# Antibody Fv design against a Micrarchaeota ubiquitin-like protein

Target, a ubiquitin-like domain-containing protein from unclassified Candidatus Micrarchaeota: MSEFNIKVTQTTSGKEIILAVEGDYSVSSVLEVLAENLHLKDRFVLATKENKILNPDMTLEEAEIKENQELLLIPDPTGG

Starting Fv, with heavy (HC) and light (LC) chains each numbered sequentially: VH: EVKLVESGGDLVKPGGSLKLSCAASGFTIDEYTMSWVRQTPDKRLEWVATISYGEGDTYYPDSVKGRFTISRDNAKNTLYLQIDSLKSEDTAIYFCARDSFYSVMAYWGQGTSVTVSS VL: DIVMTQSPATLSVTPGDRVSLSCRASQTIHRDLHWYQQKSHESPRLLIKFASRLASGIPSRFSGSGSGSDFTLSINSVEPEDVGVYYCQNERRSSTTFGGGTKLEIK

The two are predicted to dock like this:
């Protein structure tokens, strides 16, 4: 697994973050990094630009996330 | 500040039942996934129950499934563990734990002691 | 069913030593491995999340490494307050498994 960049846009603020990641990172681990860096106080999920919510248990490779992929950080619709 | 306080541990006989409580403060209990983890006398940690945030799906390891029931009372902000058909191997200190938003047990109570002895 | 195996069972050290604690998973868990410290008469305390991320408030002498099935917790200069038992854990949405622990003690 080699390191690559993804771009994450927090939809509530418009903030964009470029993250260096690897394919074996889980979606949950990326969310934890984002929560710390953005000081999130509520639950968020990662989604594609097509608003497909990523399964937190999958790795980025399993979710087919590619280099320079753009992802959205959106409020968790189930309540958070 | 987040605080978890367990209670209800006791000395009980095999075959009996016990209900443990975990009073939560500093957060609303149904917003976070909550778990019970026990520590046996040999110091091993064993997960025994989880209730998910929101809809409250429950999960158990096979070793306790059918005997243990996790539940919560959102009005009292309290987590529960009902333990039925108690066995000697259920002797342990029982901790409640709260996940972070993303599946890491970041907060633990101080534990309540259960002893199963004839 | 994932088995987490920790070694050594006990590690006796002198303050200032660099130490490494091993955790091995029976199958790949990628980076979904967390480390906890439990001091005498206390509850477990989160040290490292997702194999290598230091939890809030944890001293920088602690670090974690590894991915897949082999993981290491390192303390680059042991202090007397580090005495306790260290546990690794794989947490999944529907299940969680802990290792058997490594007891760290001062000679």
């Amino acid at each position: 697994m080699s390191e690559f960049n993804i771009k994450v846009t927090q939809t509530t603020s418009g903030k964009e973050i470029i993250l260096a990641v690897e394919g074996d990172y889980s979606v949950s681990s990326v969310l934890e990094v984002l929560a710390e860096n953005l000081h999130l106080k509520d639950r968020f999920v990662l989604a594609t630009k097509e608003n497909k919510i990523l399964n937190p248990d999958m790795t980025l490779e399993e979710a087919e996330i590619k280099e320079n992929q753009e992802l959205l950080l959106i409020p968790d619709p189930t309540g958070g | 500040e987040v605080k978890l306080v367990e209670s209800g541990g006791d000395l009980v006989k095999p075959g009996g039942s016990l209900k443990l409580s975990c009073a939560a403060s500093g957060f609303t209990i149904d917003e976070y996934t909550m778990s019970w983890v026990r520590q046996t006398p040999d110091k091993r940690l064993e997960w025994v129950a989880t209730i998910s945030y929101g809809e409250g799906d429950t999960y158990y390891p096979d070793s306790v499934k059918g005997r243990f029931t996790i539940s919560r009372d959102n009005a009292k902000n309290t987590l529960y563990l009902q333990i039925d058909s108690l066995k000697s191997e259920d002797t342990a200190i029982y901790f409640c734990a709260r996940d972070s938003f993303y599946s890491v047990m970041a907060y633990w109570g101080q534990g309540t002691s259960v002893t199963v002895s004839s | 069913d994932i088995v987490m195996t920790q070694s050594p069972a006990t590690l006796s050290v002198t303050p200032g030593d660099r130490v490494s604690l091993s955790c091995r998973a029976s199958q790949t868990i990628h980076r979904d491995l967390h480390w906890y410290q439990q001091k005498s008469h206390e509850s477990p305390r989160l040290l490292i999340k997702f194999a290598s991320r230091l939890a809030s408030g944890i001293p920088s002498r602690f670090s974690g490494s590894g991915s897949g099935s082999d993981f290491t917790l390192s303390i680059n200069s042991v202090e007397p307050e580090d005495v306790g038992v260290y546990y690794c854990q794989n947490e999944r949405r529907s299940s969680t498994t802990f290792g058997g622990g490594t007891k760290l003690e001062i000679k």

All structures and outcomes here come from computation, and none has been measured.

## 1. HC Y53→V / HC F101→Y / LC F50→V

Predicted affinity is far lower, and the starting design remains the parent sequence. In the parent, HC Y53 (CDR-H2) rests against target R43, HC F101 (CDR-H3) covers target K41, D42 and R43, and LC F50 (CDR-L2) lies on target helix residues S28, S29 and E32. The variant cannot be placed reliably. Shrinking two rings to valine plausibly removes needed surface, but the three effects cannot be separated.

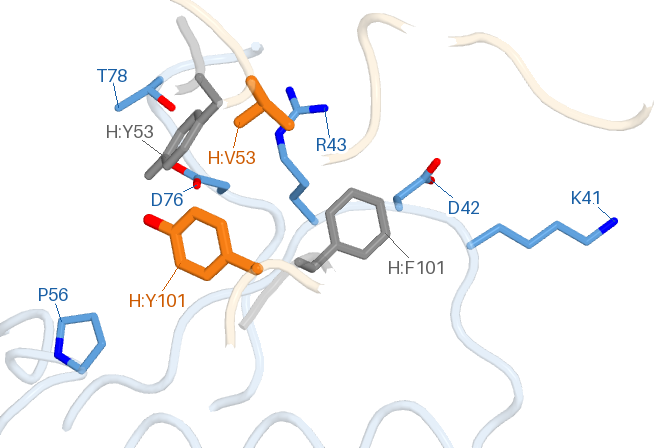
HC F101→Y and HC Y53→V near target K41, D42 and R43, with old side chains gray, new ones orange and target residues blue. In every panel, a dashed line is a polar contact in that particular model; the text counts only contacts that most of the models share.

## 2. HC Y102→K / LC R53→G

Computed binding goes down sharply, so neither mutation is kept. HC Y102 (CDR-H3) normally packs against target L31 and E32 and hydrogen-bonds to the backbone of target F44. LC R53 (CDR-L2) touches target V33 and forms a salt bridge with target E36. With both replaced, no dependable pose emerges, and either loss could be responsible.

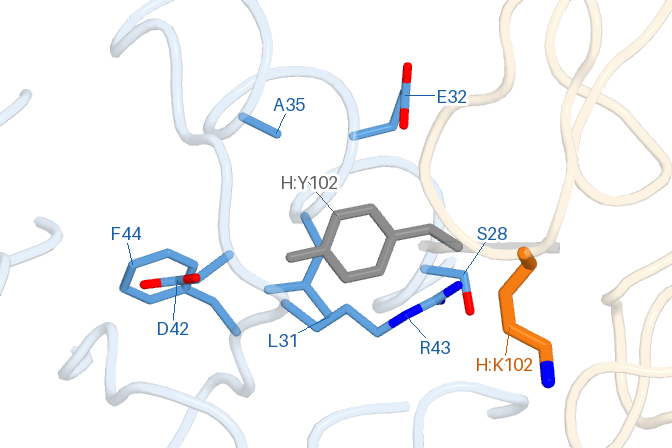
HC Y102→K near target L31, E32 and F44.

## 3. HC Y102→R

This mutation is expected to hurt severely and is discarded. The binding mode becomes uncertain. Although arginine could in principle pair with target E32, it probably cannot reproduce a rigid ring that covers target L31 while holding a hydroxyl toward the F44 backbone.

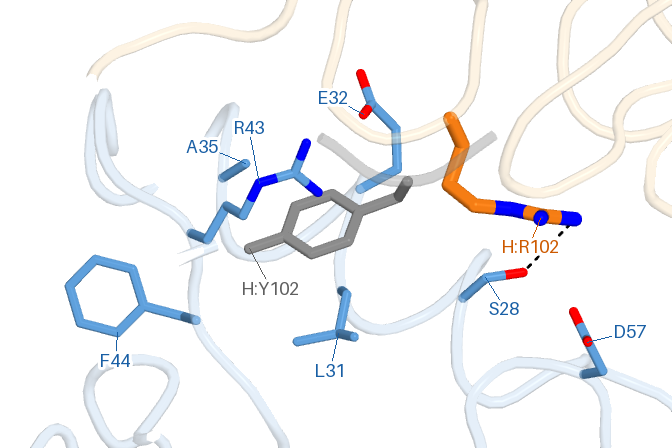
HC Y102→R near target L31, E32 and F44.

## 4. HC Y102→Q

The predicted effect is strongly negative, and the parent sequence stands. Glutamine can hydrogen-bond without adding charge, yet the complex again has no well-defined arrangement. Positive charge alone therefore seems unlikely to explain the earlier results. Lysine, arginine and glutamine all lack the aromatic ring.

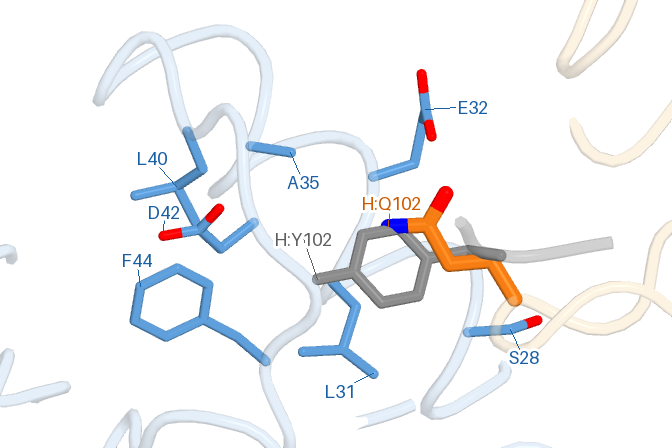
HC Y102→Q near target L31, E32 and F44.

## 5. LC R31→Y / LC R93→K

Computed binding goes up, making this variant the parent sequence. LC R31 (CDR-L1) forms salt bridges with E22 and D24 in a target loop. Tyrosine gives these up but hydrogen-bonds to E22 and packs along E22, D24 and Y25. Neighboring LC H30 gains a hydrogen bond and packing with target D24. LC position 93 (CDR-L3) only grazes target D57 with either residue. The contacts point toward CDR-L1 as the source of the gain, though neither mutation is tested alone.

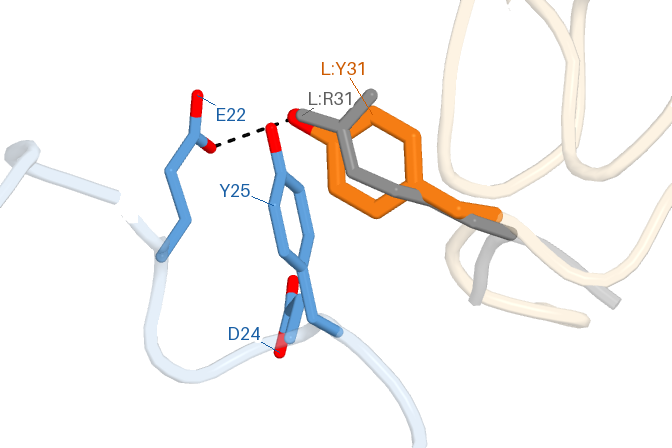
LC R31→Y beside target E22, D24 and Y25.

## 6. LC H30→G / LC K93→R

Predicted affinity is lower, and the pair is dropped. Glycine loses the histidine's packing on target D24 and T59, holding D24 through a backbone hydrogen bond instead. LC R93 forms a salt bridge with target E62, and LC R92 gains a salt bridge and a hydrogen bond with target D24. Meanwhile, HC Y102 loses its packing on target E32, and LC Y31 on target D24. The new charge pairs apparently do not make up for the looser fit.

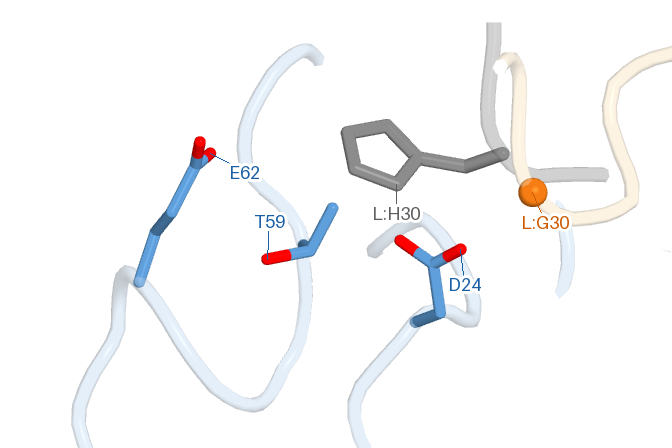
LC H30→G near target D24, T59 and E62.

## 7. LC H30→G / LC Y31→I

Computed binding is essentially unchanged, so the step 5 sequence remains the parent. LC G30 again bonds to target D24 through its backbone. Isoleucine leaves target E22 and D24 and sits against Y25 and S29. LC T28 and LC R92 gain hydrogen bonds to target D24, while HC Y102 loses contact with target S28. These gains and losses appear to balance.

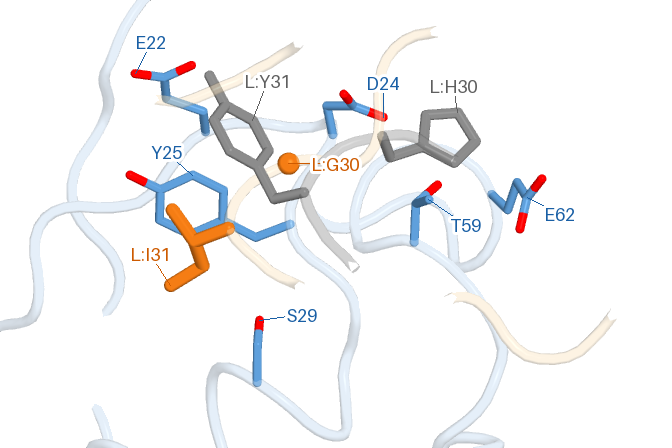
LC Y31→I and LC H30→G near target D24, Y25 and S29.

## 8. HC S100→K / HC S103→L / LC K49→Y

The predicted effect is negative, and none of the three is retained. In CDR-H3, HC K100 trades serine's hydrogen bond to target E32 for packing there and a salt bridge with target E36. HC L103 packs on target S28, which serine only brushes. Framework residue LC K49 loses its salt bridges with target E32 and E36, and the tyrosine packs against and hydrogen-bonds to E36.

HC F101 also shifts from target K41, D42 and R43 to E32, and HC E55 gains a backbone hydrogen bond with target G79. The displaced ring and the lost LC K49 charge pairs are both plausible costs.

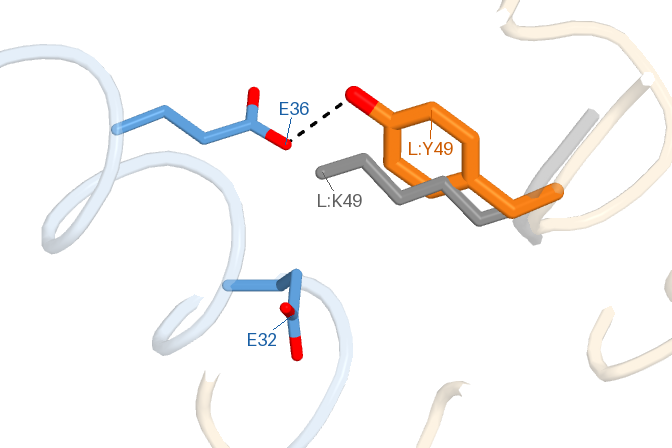
LC K49→Y beside target E32 and E36.

## 9. LC H30→G / LC Y31→I / LC T96→S

Predicted affinity is higher, and all three mutations enter the parent sequence. As in step 7, the LC G30 backbone and LC T28 hydrogen-bond to target D24, while LC I31 packs on target Y25 and S29. HC S100 loses its bond to target E32, and HC Y102 its contact with target S28.

Only LC T96→S (CDR-L3) distinguishes this variant from step 7, so it appears to supply the gain in this background. Neither threonine nor serine touches the target consistently, and the contacts do not explain the benefit.

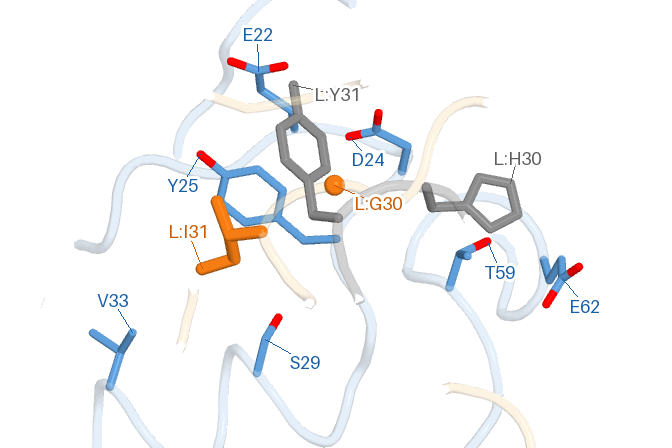
LC Y31→I and LC H30→G with target D24, Y25 and S29.

## 10. HC F101→E / LC F50→Y

Together these mutations are expected to hurt, and they are not carried forward. HC E101 forms a salt bridge with target R43 but loses the packing across K41, D42 and R43 and the backbone hydrogen bond to R43. LC Y50 contacts target S29 and E32 as phenylalanine does. The lost ring at HC 101 is the likelier cause, though it is not isolated.

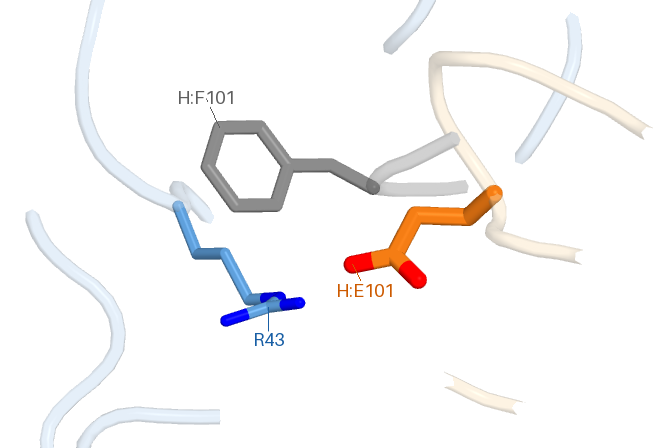
HC F101→E beside target R43, with the old binder laid onto the new pose.

## 11. LC G30→N

Computed binding goes down steeply, and the parent keeps glycine. The parent's backbone hydrogen bond to target D24 gives way to a complex with no trustworthy pose. Histidine is accommodated here in earlier sequences, so any need for glycine's small size or flexibility probably depends on the remodelled loop.

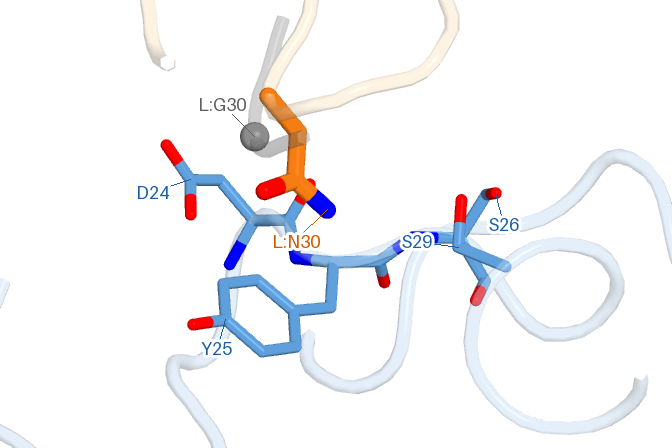
LC G30→N near target D24, Y25 and S26.

## 12. HC F101→W

Predicted affinity is lower, so phenylalanine stays. Tryptophan still packs on target D42 and R43 but loses K41 and the backbone hydrogen bond to R43. The LC G30 bond to target D24 also disappears. The larger ring may shift how the whole Fv sits.

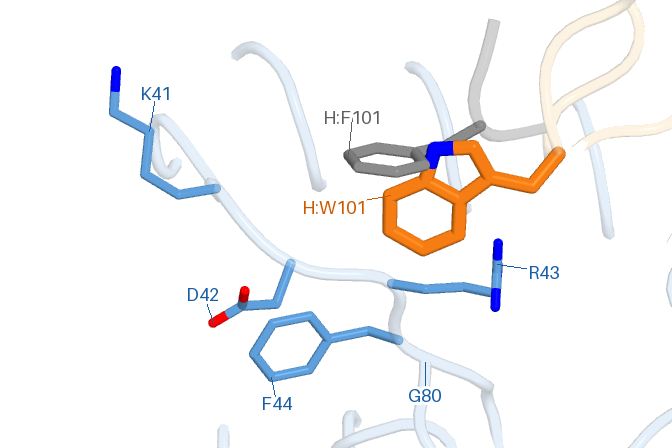
HC F101→W near target K41, D42 and R43.

## 13. LC G30→S

The predicted effect is strongly negative, leaving the parent sequence unchanged. Serine packs on target D24 and hydrogen-bonds to its backbone, replacing the bond made by glycine's backbone, and LC T28 loses its bond to D24. This modest exchange does not fully explain so large a drop. With step 11, it suggests that this version of CDR-L1 tolerates even a small side chain poorly.

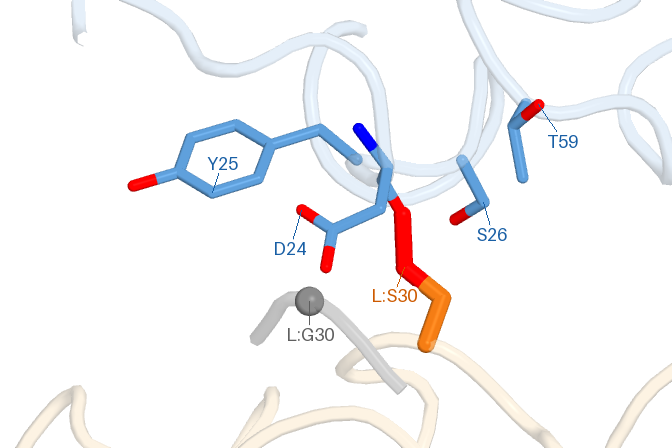
LC G30→S near target D24, Y25 and S26.

## 14. HC F101→Y / LC F50→Y / LC K93→N

Computed binding goes down, and the variant is set aside. Both tyrosines reproduce the phenylalanine contacts, with no new bonds from their hydroxyls. LC K93, which in this parent packs on target D57 and pairs with target E62, becomes an asparagine that scarcely reaches D57. The LC G30 bond to target D24 is also lost. Removing a positive charge from this acidic patch is a plausible cause, but the tyrosines may contribute.

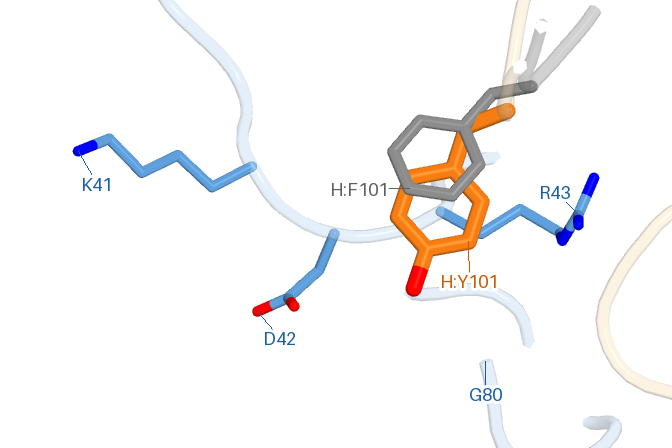
HC F101→Y near target K41, D42 and R43.

## 15. LC R53→L

This mutation is expected to help and joins the parent sequence. Leucine keeps the packing on target V33 and gives up arginine's contact and salt bridge with target E36. LC K49, already paired with E36, now packs against it too. A nonpolar side chain probably suits the valine better, while the lysine still provides a countercharge for the glutamate.

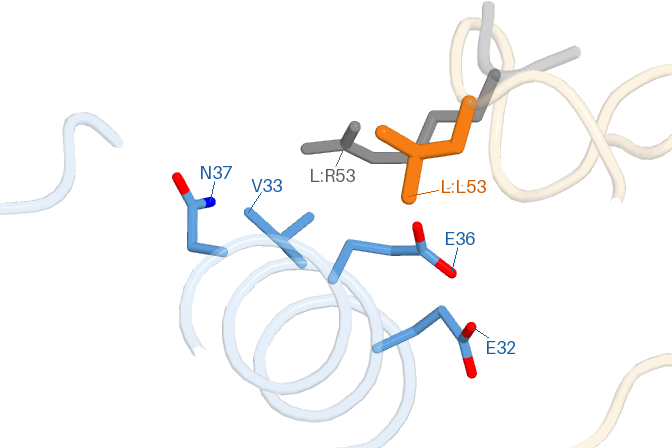
LC R53→L near target V33 and E36.

## What the predictions favor

The step 15 design is the best overall, with a confidently modelled interface and far higher predicted affinity than the start. It carries LC H30→G / LC R31→I / LC R53→L / LC R93→K / LC T96→S and an unchanged HC.

Final sequence: VH: EVKLVESGGDLVKPGGSLKLSCAASGFTIDEYTMSWVRQTPDKRLEWVATISYGEGDTYYPDSVKGRFTISRDNAKNTLYLQIDSLKSEDTAIYFCARDSFYSVMAYWGQGTSVTVSS VL: DIVMTQSPATLSVTPGDRVSLSCRASQTIGIDLHWYQQKSHESPRLLIKFASLLASGIPSRFSGSGSGSDFTLSINSVEPEDVGVYYCQNERKSSSTFGGGTKLEIK

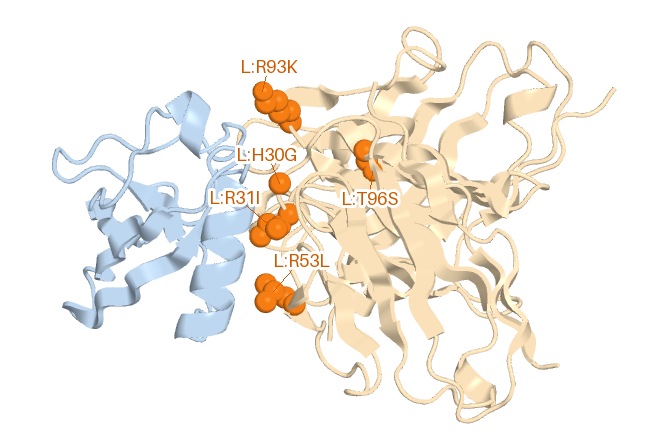
The final complex, with the target pale blue, the binder pale orange and side chains that differ from the start as orange spheres.

The predictions favor aromatic residues in CDR-H3: tyrosine at HC 102 against target L31, E32 and the F44 backbone, and phenylalanine at HC 101 against target D42 and R43. HC Y53 and the HC E31 backbone also hold target R43.

Along the target helix, they favor leucine at LC 53 over V33, with LC F50 retained on S29 and E32 and LC K49 pairing with E32 and E36. Near the target's D24 loop, the preferred combination is LC G30 with nonpolar LC I31 on Y25 and S29, supported by hydrogen bonds from LC D32 to target S26 and LC R92 to the D24 backbone. LC K93 supplies positive charge near target D57 and E62, and LC S96 appears to help indirectly.

The predictions disfavor flexible polar replacements for HC Y102, tryptophan at HC 101, and serine or asparagine at LC 30 in the final loop. Although this surface is acidic, variants that gain salt bridges while losing packing have lower predicted affinity.